Side-chain choices in a minibinder for dynein light chain

This site on dynein light chain from Eucestoda posed a mixed chemical problem. Its strands offered backbone groups for hydrogen bonding, while aliphatic, aromatic and charged side chains lay close together around them. A binder had to cover the nonpolar surface without leaving polar groups buried and unpaired. All structures and binding outcomes described here were computed, not measured.

Target sequence: MSSHQHNRCHGKKGSNDPCDVRAKFVSKDLHEKNETLFLEVVQTACQLYDDLVDLSTAIKQTMDEKYGPTWHVVVGPNFASHIMHEKNAFAHIKCNNLSFLIYKYG

Starting minibinder, 92 residues: SKNAIALAFKGLTLLPPTEVKVNDFTFKVFVAYGPIKDPAKGKEHSTVPVDNATDAEKKEAIKVMKEAAAKRLKELGNDPNIGIHTILVLLN

In silico complex, binder last:
Amino acid sequence: MSSHQHNRCHGKKGSNDPCDVRAKFVSKDLHEKNETLFLEVVQTACQLYDDLVDLSTAIKQTMDEKYGPTWHVVVGPNFASHIMHEKNAFAHIKCNNLSFLIYKYG
Amino acid sequence: SKNAIALAFKGLTLLPPTEVKVNDFTFKVFVAYGPIKDPAKGKEHSTVPVDNATDAEKKEAIKVMKEAAAKRLKELGNDPNIGIHTILVLLN
Repeated sequence: MSSHQHNRCHGKKGSNDPCDVRAKFVSKDLHEKNETLFLEVVQTACQLYDDLVDLSTAIKQTMDEKYGPTWHVVVGPNFASHIMHEKNAFAHIKCNNLSFLIYKYG
Repeated sequence: SKNAIALAFKGLTLLPPTEVKVNDFTFKVFVAYGPIKDPAKGKEHSTVPVDNATDAEKKEAIKVMKEAAAKRLKELGNDPNIGIHTILVLLN
């Protein structure tokens, strides 16, 4: 039984917020109408999961469903990147000391 | 996939990751590539600094990443229609 869903907020007491989880853009190339959704998708994933695979999987699935394939999601505390992305389809977001690189390519 | 980086590159050709040691730094280097369907529509994201790394660690990470990308592009014939995606993780 190794597949318990991690929810980083469930052990906290005395708070009505689902966590003090705040996603922020570091950089973006998005239609303005989509910016809030990207932040919300990252914040929701961070409230539900701690594991990098779970975070990446949940966000990718949401993005592929919402905007069509193919989205790439890199999550980690400490990485550098060089990638290519489609116009209006890139976000670099920080949340909970993690960087989320979310982009469409291919 | 159980590997977050491998999942991130689904749909691309992911090369086996390598480790590179430079002085006291050890990097795990992930390289993937795929066709650029329409170069006029695609954008390049230059480099995202490694968070919480020292300036020295960042400089070495950028150097390793650029060298890995250049090597793979050369092996692919410097084809302008191939996009190289590099992710680099500092291990220590």

Each candidate carried one binder mutation and was compared with the template, meaning the best design up to that point.

(1) Lysine 2, in a loop that grazed target Val53, was changed to arginine. Predicted binding stayed about the same, and the template was kept. Arg2 made no lasting target contact, suggesting that the choice of cation mattered little here.

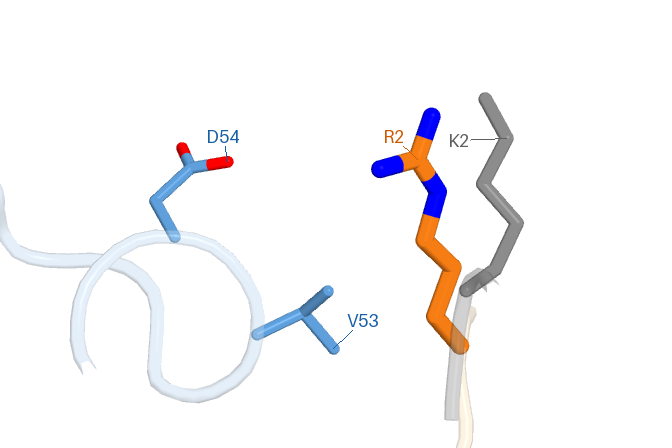
Lysine 2 to arginine near target Val53 and Asp54, with the old side chain gray, the new one orange and target residues blue. Throughout, dashed lines are the polar contacts of just the one model drawn; a bond that most other predictions lack is treated as absent in the text.

(2) Isoleucine 84, a strand residue lightly touching target His82 and Ile83, was changed to valine. The modelled interface improved, and this candidate became the template. Val84 touched the same residues just as lightly, but binder Pro49 now met target Asn78, and the binder's Gly83 backbone hydrogen-bonded to target Tyr105. The smaller side chain may have let the binder settle differently.

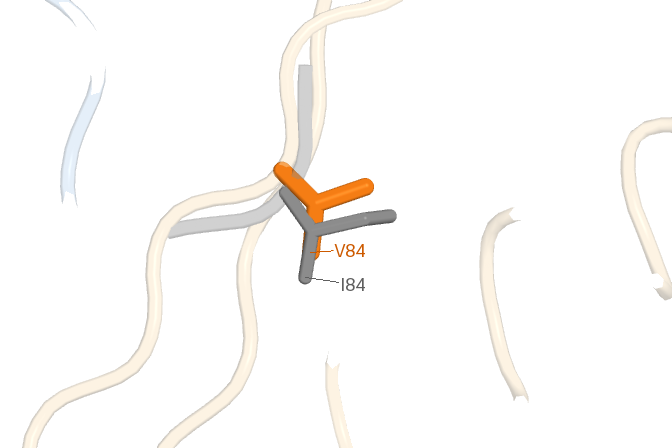
Isoleucine 84 to valine, with no target residue close enough to be drawn.

(3) Lysine 41, in a loop whose backbone hydrogen-bonded to that of target Lys87, was changed to tyrosine. The mutation was computed to be unfavorable and was dropped. Tyr41 only skimmed target His85, Glu86 and Lys87, so the ring probably offered too little to replace the lost backbone bond.

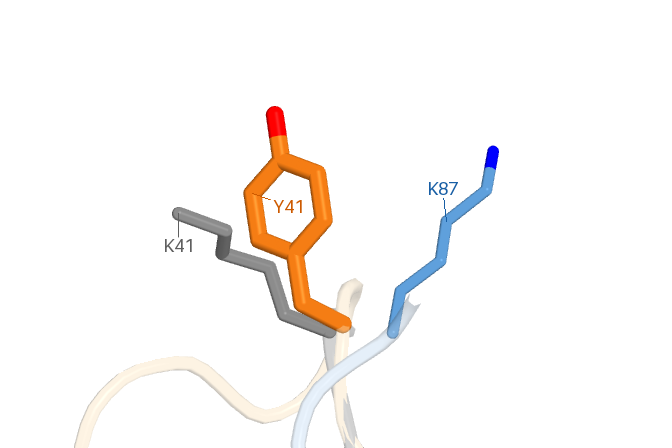
Lysine 41 to tyrosine, beside target Lys87.

(4) Lysine 10, a loop residue in marginal contact with target His72, was changed to aspartate. This candidate was a far better predicted binder and became the template. Asp10 formed a salt bridge with target Lys60, rested against target Thr70 and made a backbone hydrogen bond to target His72. Reversing the charge probably suited target Lys60 well enough to outweigh repulsion from target Asp64. Nearby contacts also shifted, bringing binder Ile5 against target Phe79 and binder Ala6 against target Leu52 and Val53.

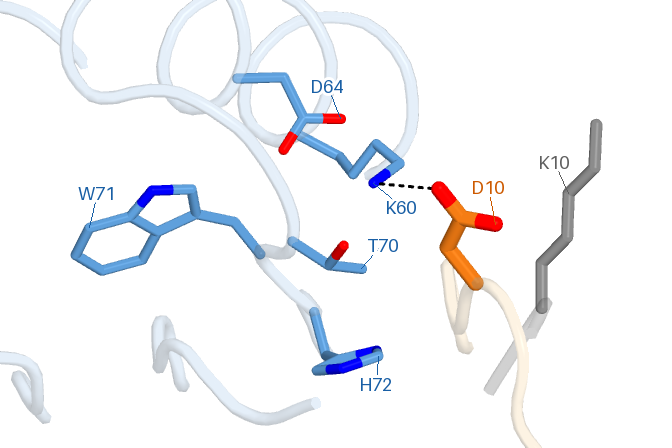
Lysine 10 to aspartate, among target Lys60, Asp64, Thr70 and His72.

(5) Glycine 42, in a loop that brushed target His85, was changed to threonine. The modelled interface was about as good as before, so the template stood. Thr42 reached target Met84, but binder Lys66 and Thr86 each lost an interaction with target His82, perhaps cancelling the gain.

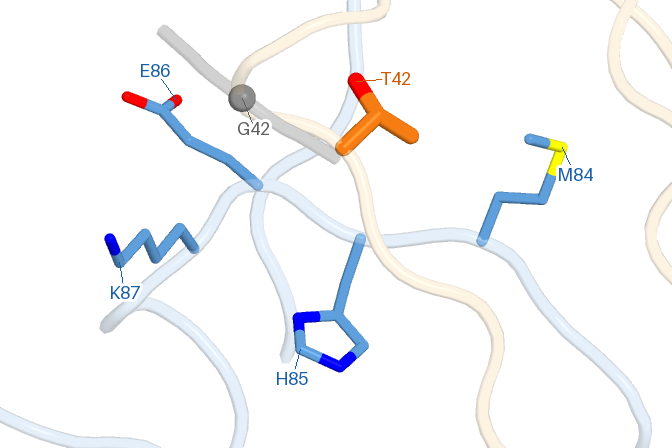
Glycine 42 to threonine, near target Met84 through Lys87.

(6) Isoleucine 5, a loop residue nestled against target Val74 and Phe79, was changed to phenylalanine. This was predicted to weaken binding and was not kept. Phe5 made only glancing contact with target Leu52, Val74, Val75 and Gly76. The flat ring apparently fitted this nonpolar patch less well than the branched chain.

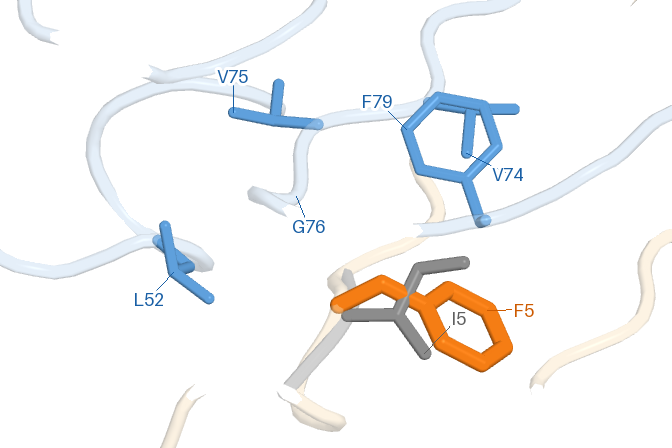
Isoleucine 5 to phenylalanine, with target Leu52, Val74 and Phe79.

(7) Glycine 42, still scarcely touching target His85, was changed to tryptophan. The modelled interface deteriorated, and glycine stayed. Trp42 lay against target His85, Glu86, Tyr105 and Gly106, while binder Lys37 lost contact with target Gly106. Fitting so large a ring may have carried a cost, but the contacts did not clearly explain the result.

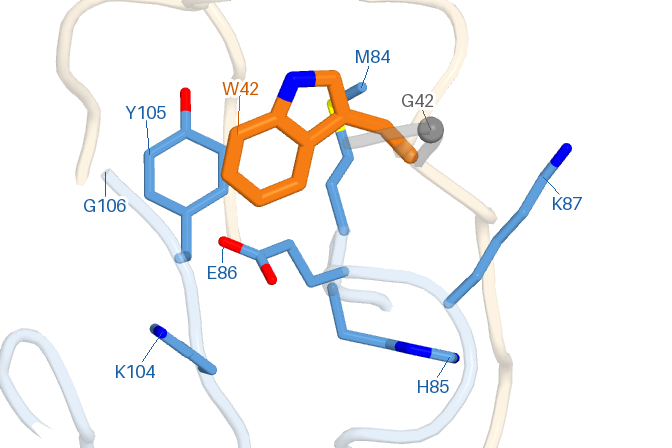
Glycine 42 to tryptophan, with target His85, Glu86, Tyr105 and Gly106.

(8) Alanine 4, in a loop at the fringe of target Leu52, Gly76 and Pro77, was changed to valine. The mutation was computed to be roughly neutral and was left behind. Val4 made the same faint contacts, so its extra carbons seemingly found nothing to cover.

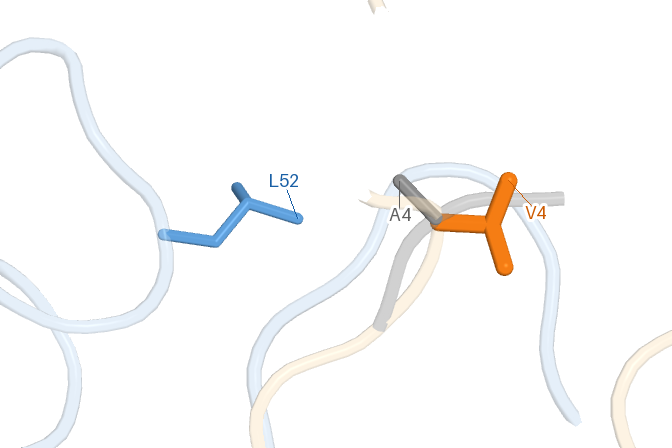
Alanine 4 to valine, beside target Leu52.

(9) Phenylalanine 9, a loop residue lying against target His72 and Val74, was changed to isoleucine. Predicted binding hardly moved, and the template remained. Of those partners, Ile9 kept only target His72. New contacts elsewhere, including a salt bridge from binder Lys41 to target Glu86, may have compensated.

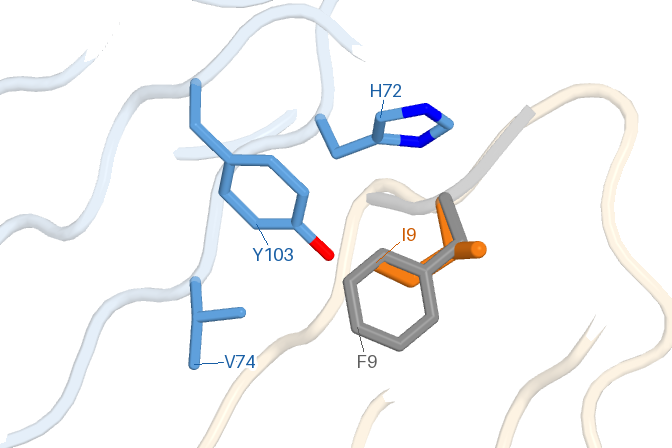
Phenylalanine 9 to isoleucine, with target His72, Val74 and Tyr103.

(10) The binder's histidine 85 was changed to leucine. From its strand, the histidine had contacted target Ile83, Met84, Tyr103 and Tyr105 and hydrogen-bonded to that Tyr103. The modelled interface deteriorated sharply, and the mutation was discarded. Leu85 retained only target Ile83, and binder Phe9 and Asp10 also lost contacts. Leucine likely could replace neither the ring's fit nor its hydrogen bond.

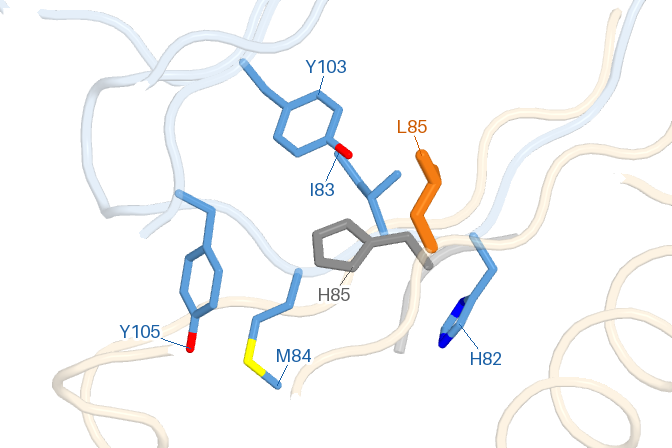
Binder histidine 85 to leucine, among target Ile83, Met84, Tyr103 and Tyr105.

(11) Leucine 7, a strand residue resting on target Val74, was changed to tyrosine. The candidate was a poorer predicted binder and was set aside. Tyr7 still met target Val74, but binder Thr86 lost a hydrogen bond to the target's His82 backbone. The local contacts offered no clear cause.

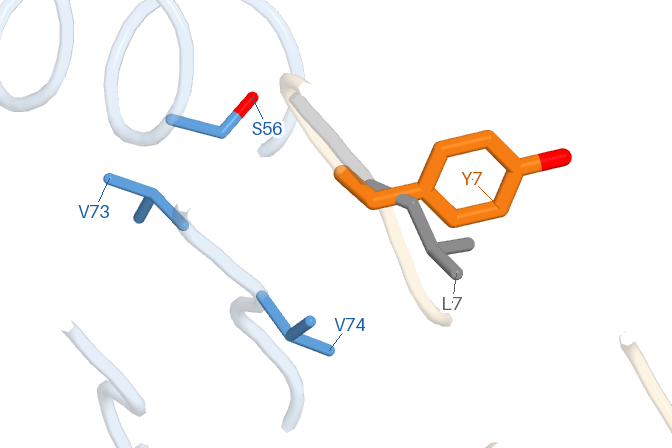
Leucine 7 to tyrosine, near target Ser56, Val73 and Val74.

(12) Glycine 83, a strand residue whose backbone hydrogen-bonded to target Tyr105, was changed to isoleucine. With little difference in predicted binding, the template was retained. Ile83 traded that bond for packing against target Met84 and Tyr105, while binder Leu12, Gly34 and Ile36 lost contacts on that same patch. The new side chain seemed merely to take over from its neighbors.

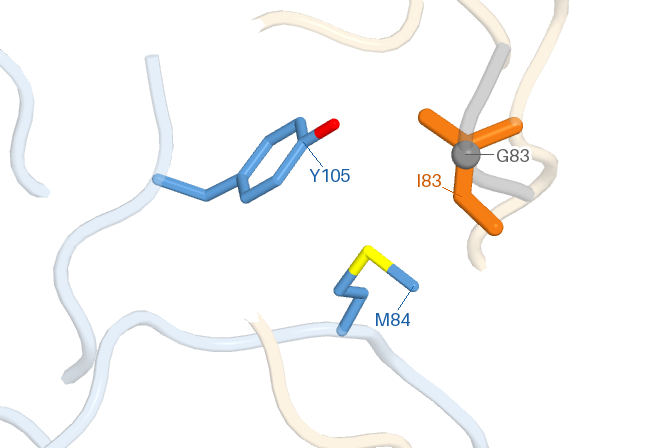
Glycine 83 to isoleucine, with target Met84 and Tyr105.

(13) Isoleucine 87, a strand residue seated against target Val74, Phe79 and Ser81, was changed to arginine. This was computed to be strongly unfavorable, and isoleucine stayed. Arg87 left that patch, instead touching target His82 and pairing with its backbone, and binder Leu12, Gly34 and Pro35 lost their contacts with target Tyr105. A long, charged side chain probably could not occupy the largely nonpolar seat.

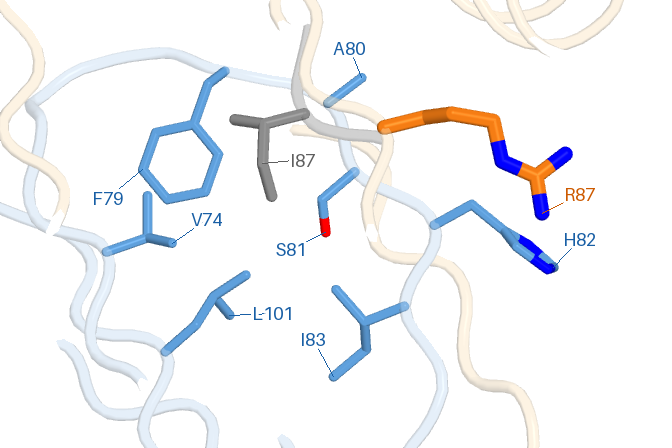
Isoleucine 87 to arginine, among target Val74, Phe79, Ser81 and His82.

(14) Glycine 42, with its slight contact to target His85, was changed to tyrosine. The candidate was a comparable predicted binder and was not adopted. Tyr42 leaned on target His85, Glu86 and Tyr105 and hydrogen-bonded to the target's Gly106 backbone. That bond may explain why tyrosine was tolerated better than tryptophan, although, as with threonine, added contact brought no net benefit.

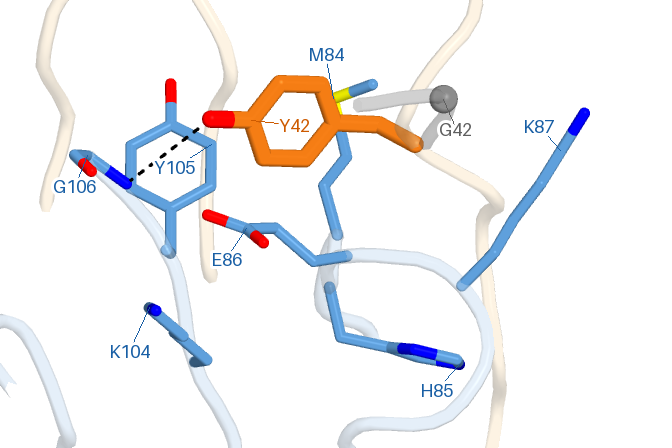
Glycine 42 to tyrosine, with target His85, Glu86, Tyr105 and Gly106.

(15) The binder's histidine 85, hydrogen-bonded to target Tyr103 amid target Ile83, Met84 and Tyr105, was changed to tryptophan. The mutation was predicted to weaken binding greatly and was rejected. Trp85 kept the same packing partners but bonded to the target's Met84 backbone instead, and binder Leu12, Gly34 and Pro35 lost contacts with target Tyr105. Together with leucine, this suggested that histidine's compact shape and specific hydrogen bond mattered more than hydrophobic bulk.

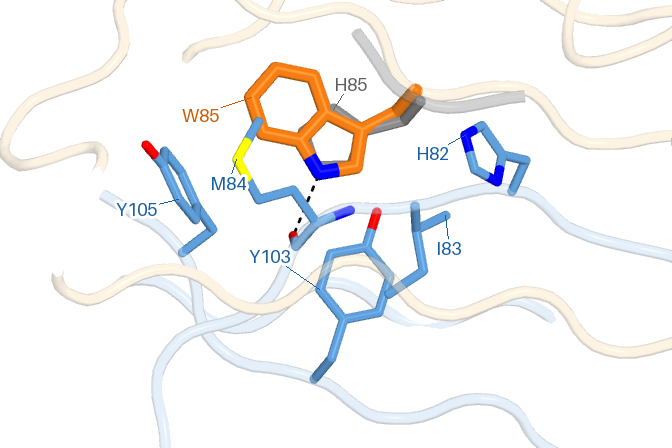
Binder histidine 85 to tryptophan, among target Ile83, Met84, Tyr103 and Tyr105.

(16) Threonine 86, a strand residue bonded to the target's His82 backbone through both its own backbone and its hydroxyl, was changed to tyrosine. A poorer predicted binder resulted, leaving the template in place. Tyr86 kept only the backbone pairing, presumably because its hydroxyl sat too far out to substitute for threonine's.

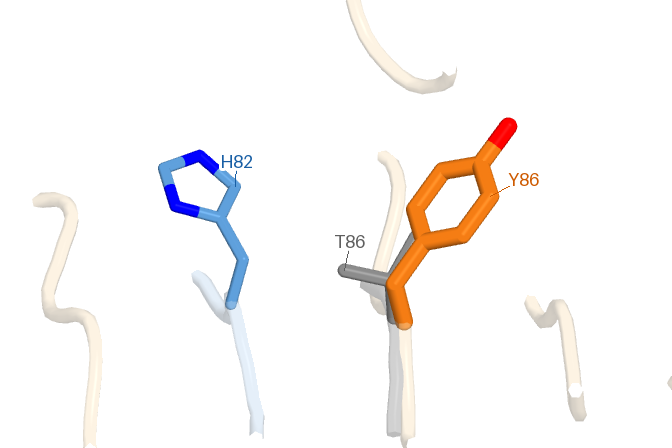
Threonine 86 to tyrosine, beside target His82.

(17) Alanine 8, a strand residue touching target Ser56 and Lys60 and paired with the target's Val73 backbone, was changed to isoleucine. The computed effect was negligible, and alanine was kept. Ile8 preserved those interactions and added target Thr57, but contacts lost at binder Ala6, Pro35 and Ile36 may have offset the addition.

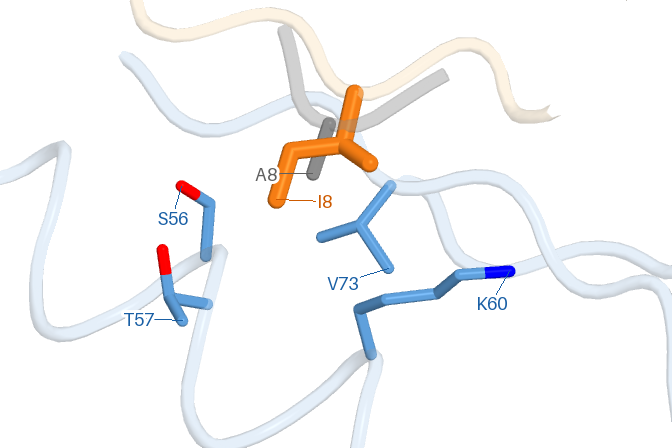
Alanine 8 to isoleucine, with target Ser56, Thr57, Lys60 and Val73.

(18) Valine 50, a loop residue without a persistent target contact, was changed to tyrosine. The modelled interface deteriorated, so valine remained. Tyr50 reached target Asn78, Phe79 and Ala80, but binder His85 lost contact with target Met84 and binder Thr86 lost a hydrogen bond to target His82. New packing at the edge may have disturbed the center.

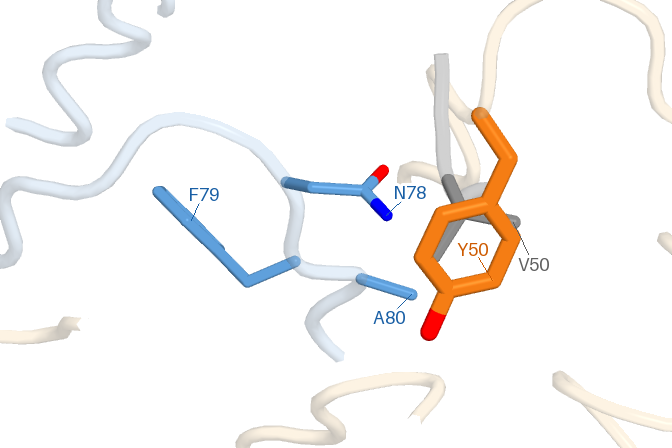
Valine 50 to tyrosine, near target Asn78, Phe79 and Ala80.

The best design overall was candidate 4, which combined isoleucine 84 to valine with lysine 10 to aspartate. It was a far better predicted binder than the start, and its interface was modelled with confidence.

Final sequence: SKNAIALAFDGLTLLPPTEVKVNDFTFKVFVAYGPIKDPAKGKEHSTVPVDNATDAEKKEAIKVMKEAAAKRLKELGNDPNIGVHTILVLLN

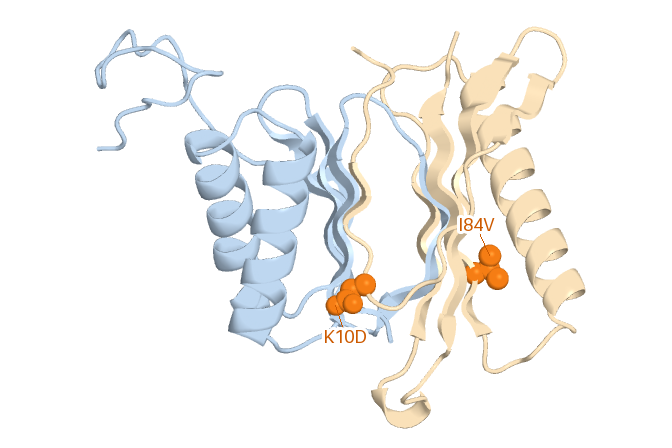
The final complex, with the target pale blue, the binder pale orange and the mutated binder side chains Asp10 and Val84 as orange spheres.

The predictions favored a binder that paired backbones along two stretches: binder Ala6 and Ala8 with target Val75 and Val73, and binder Thr86 and Leu88 with target His82 and Ala80. On that frame, they favored histidine at binder position 85 to bond with target Tyr103, branched nonpolar side chains at binder positions 5 and 87 to cover target Val74 and Phe79, and aspartate at binder position 10 facing target Lys60. Within the binder, valine was preferred to isoleucine at 84, while leucine at 7 and threonine at 86 were preferred to tyrosine.

The predictions argued most strongly against replacing binder His85 with leucine or tryptophan, or binder Ile87 with arginine. They also gave no support to adding large aromatic rings, which were neutral or unfavorable wherever tried, even when they touched more of the target.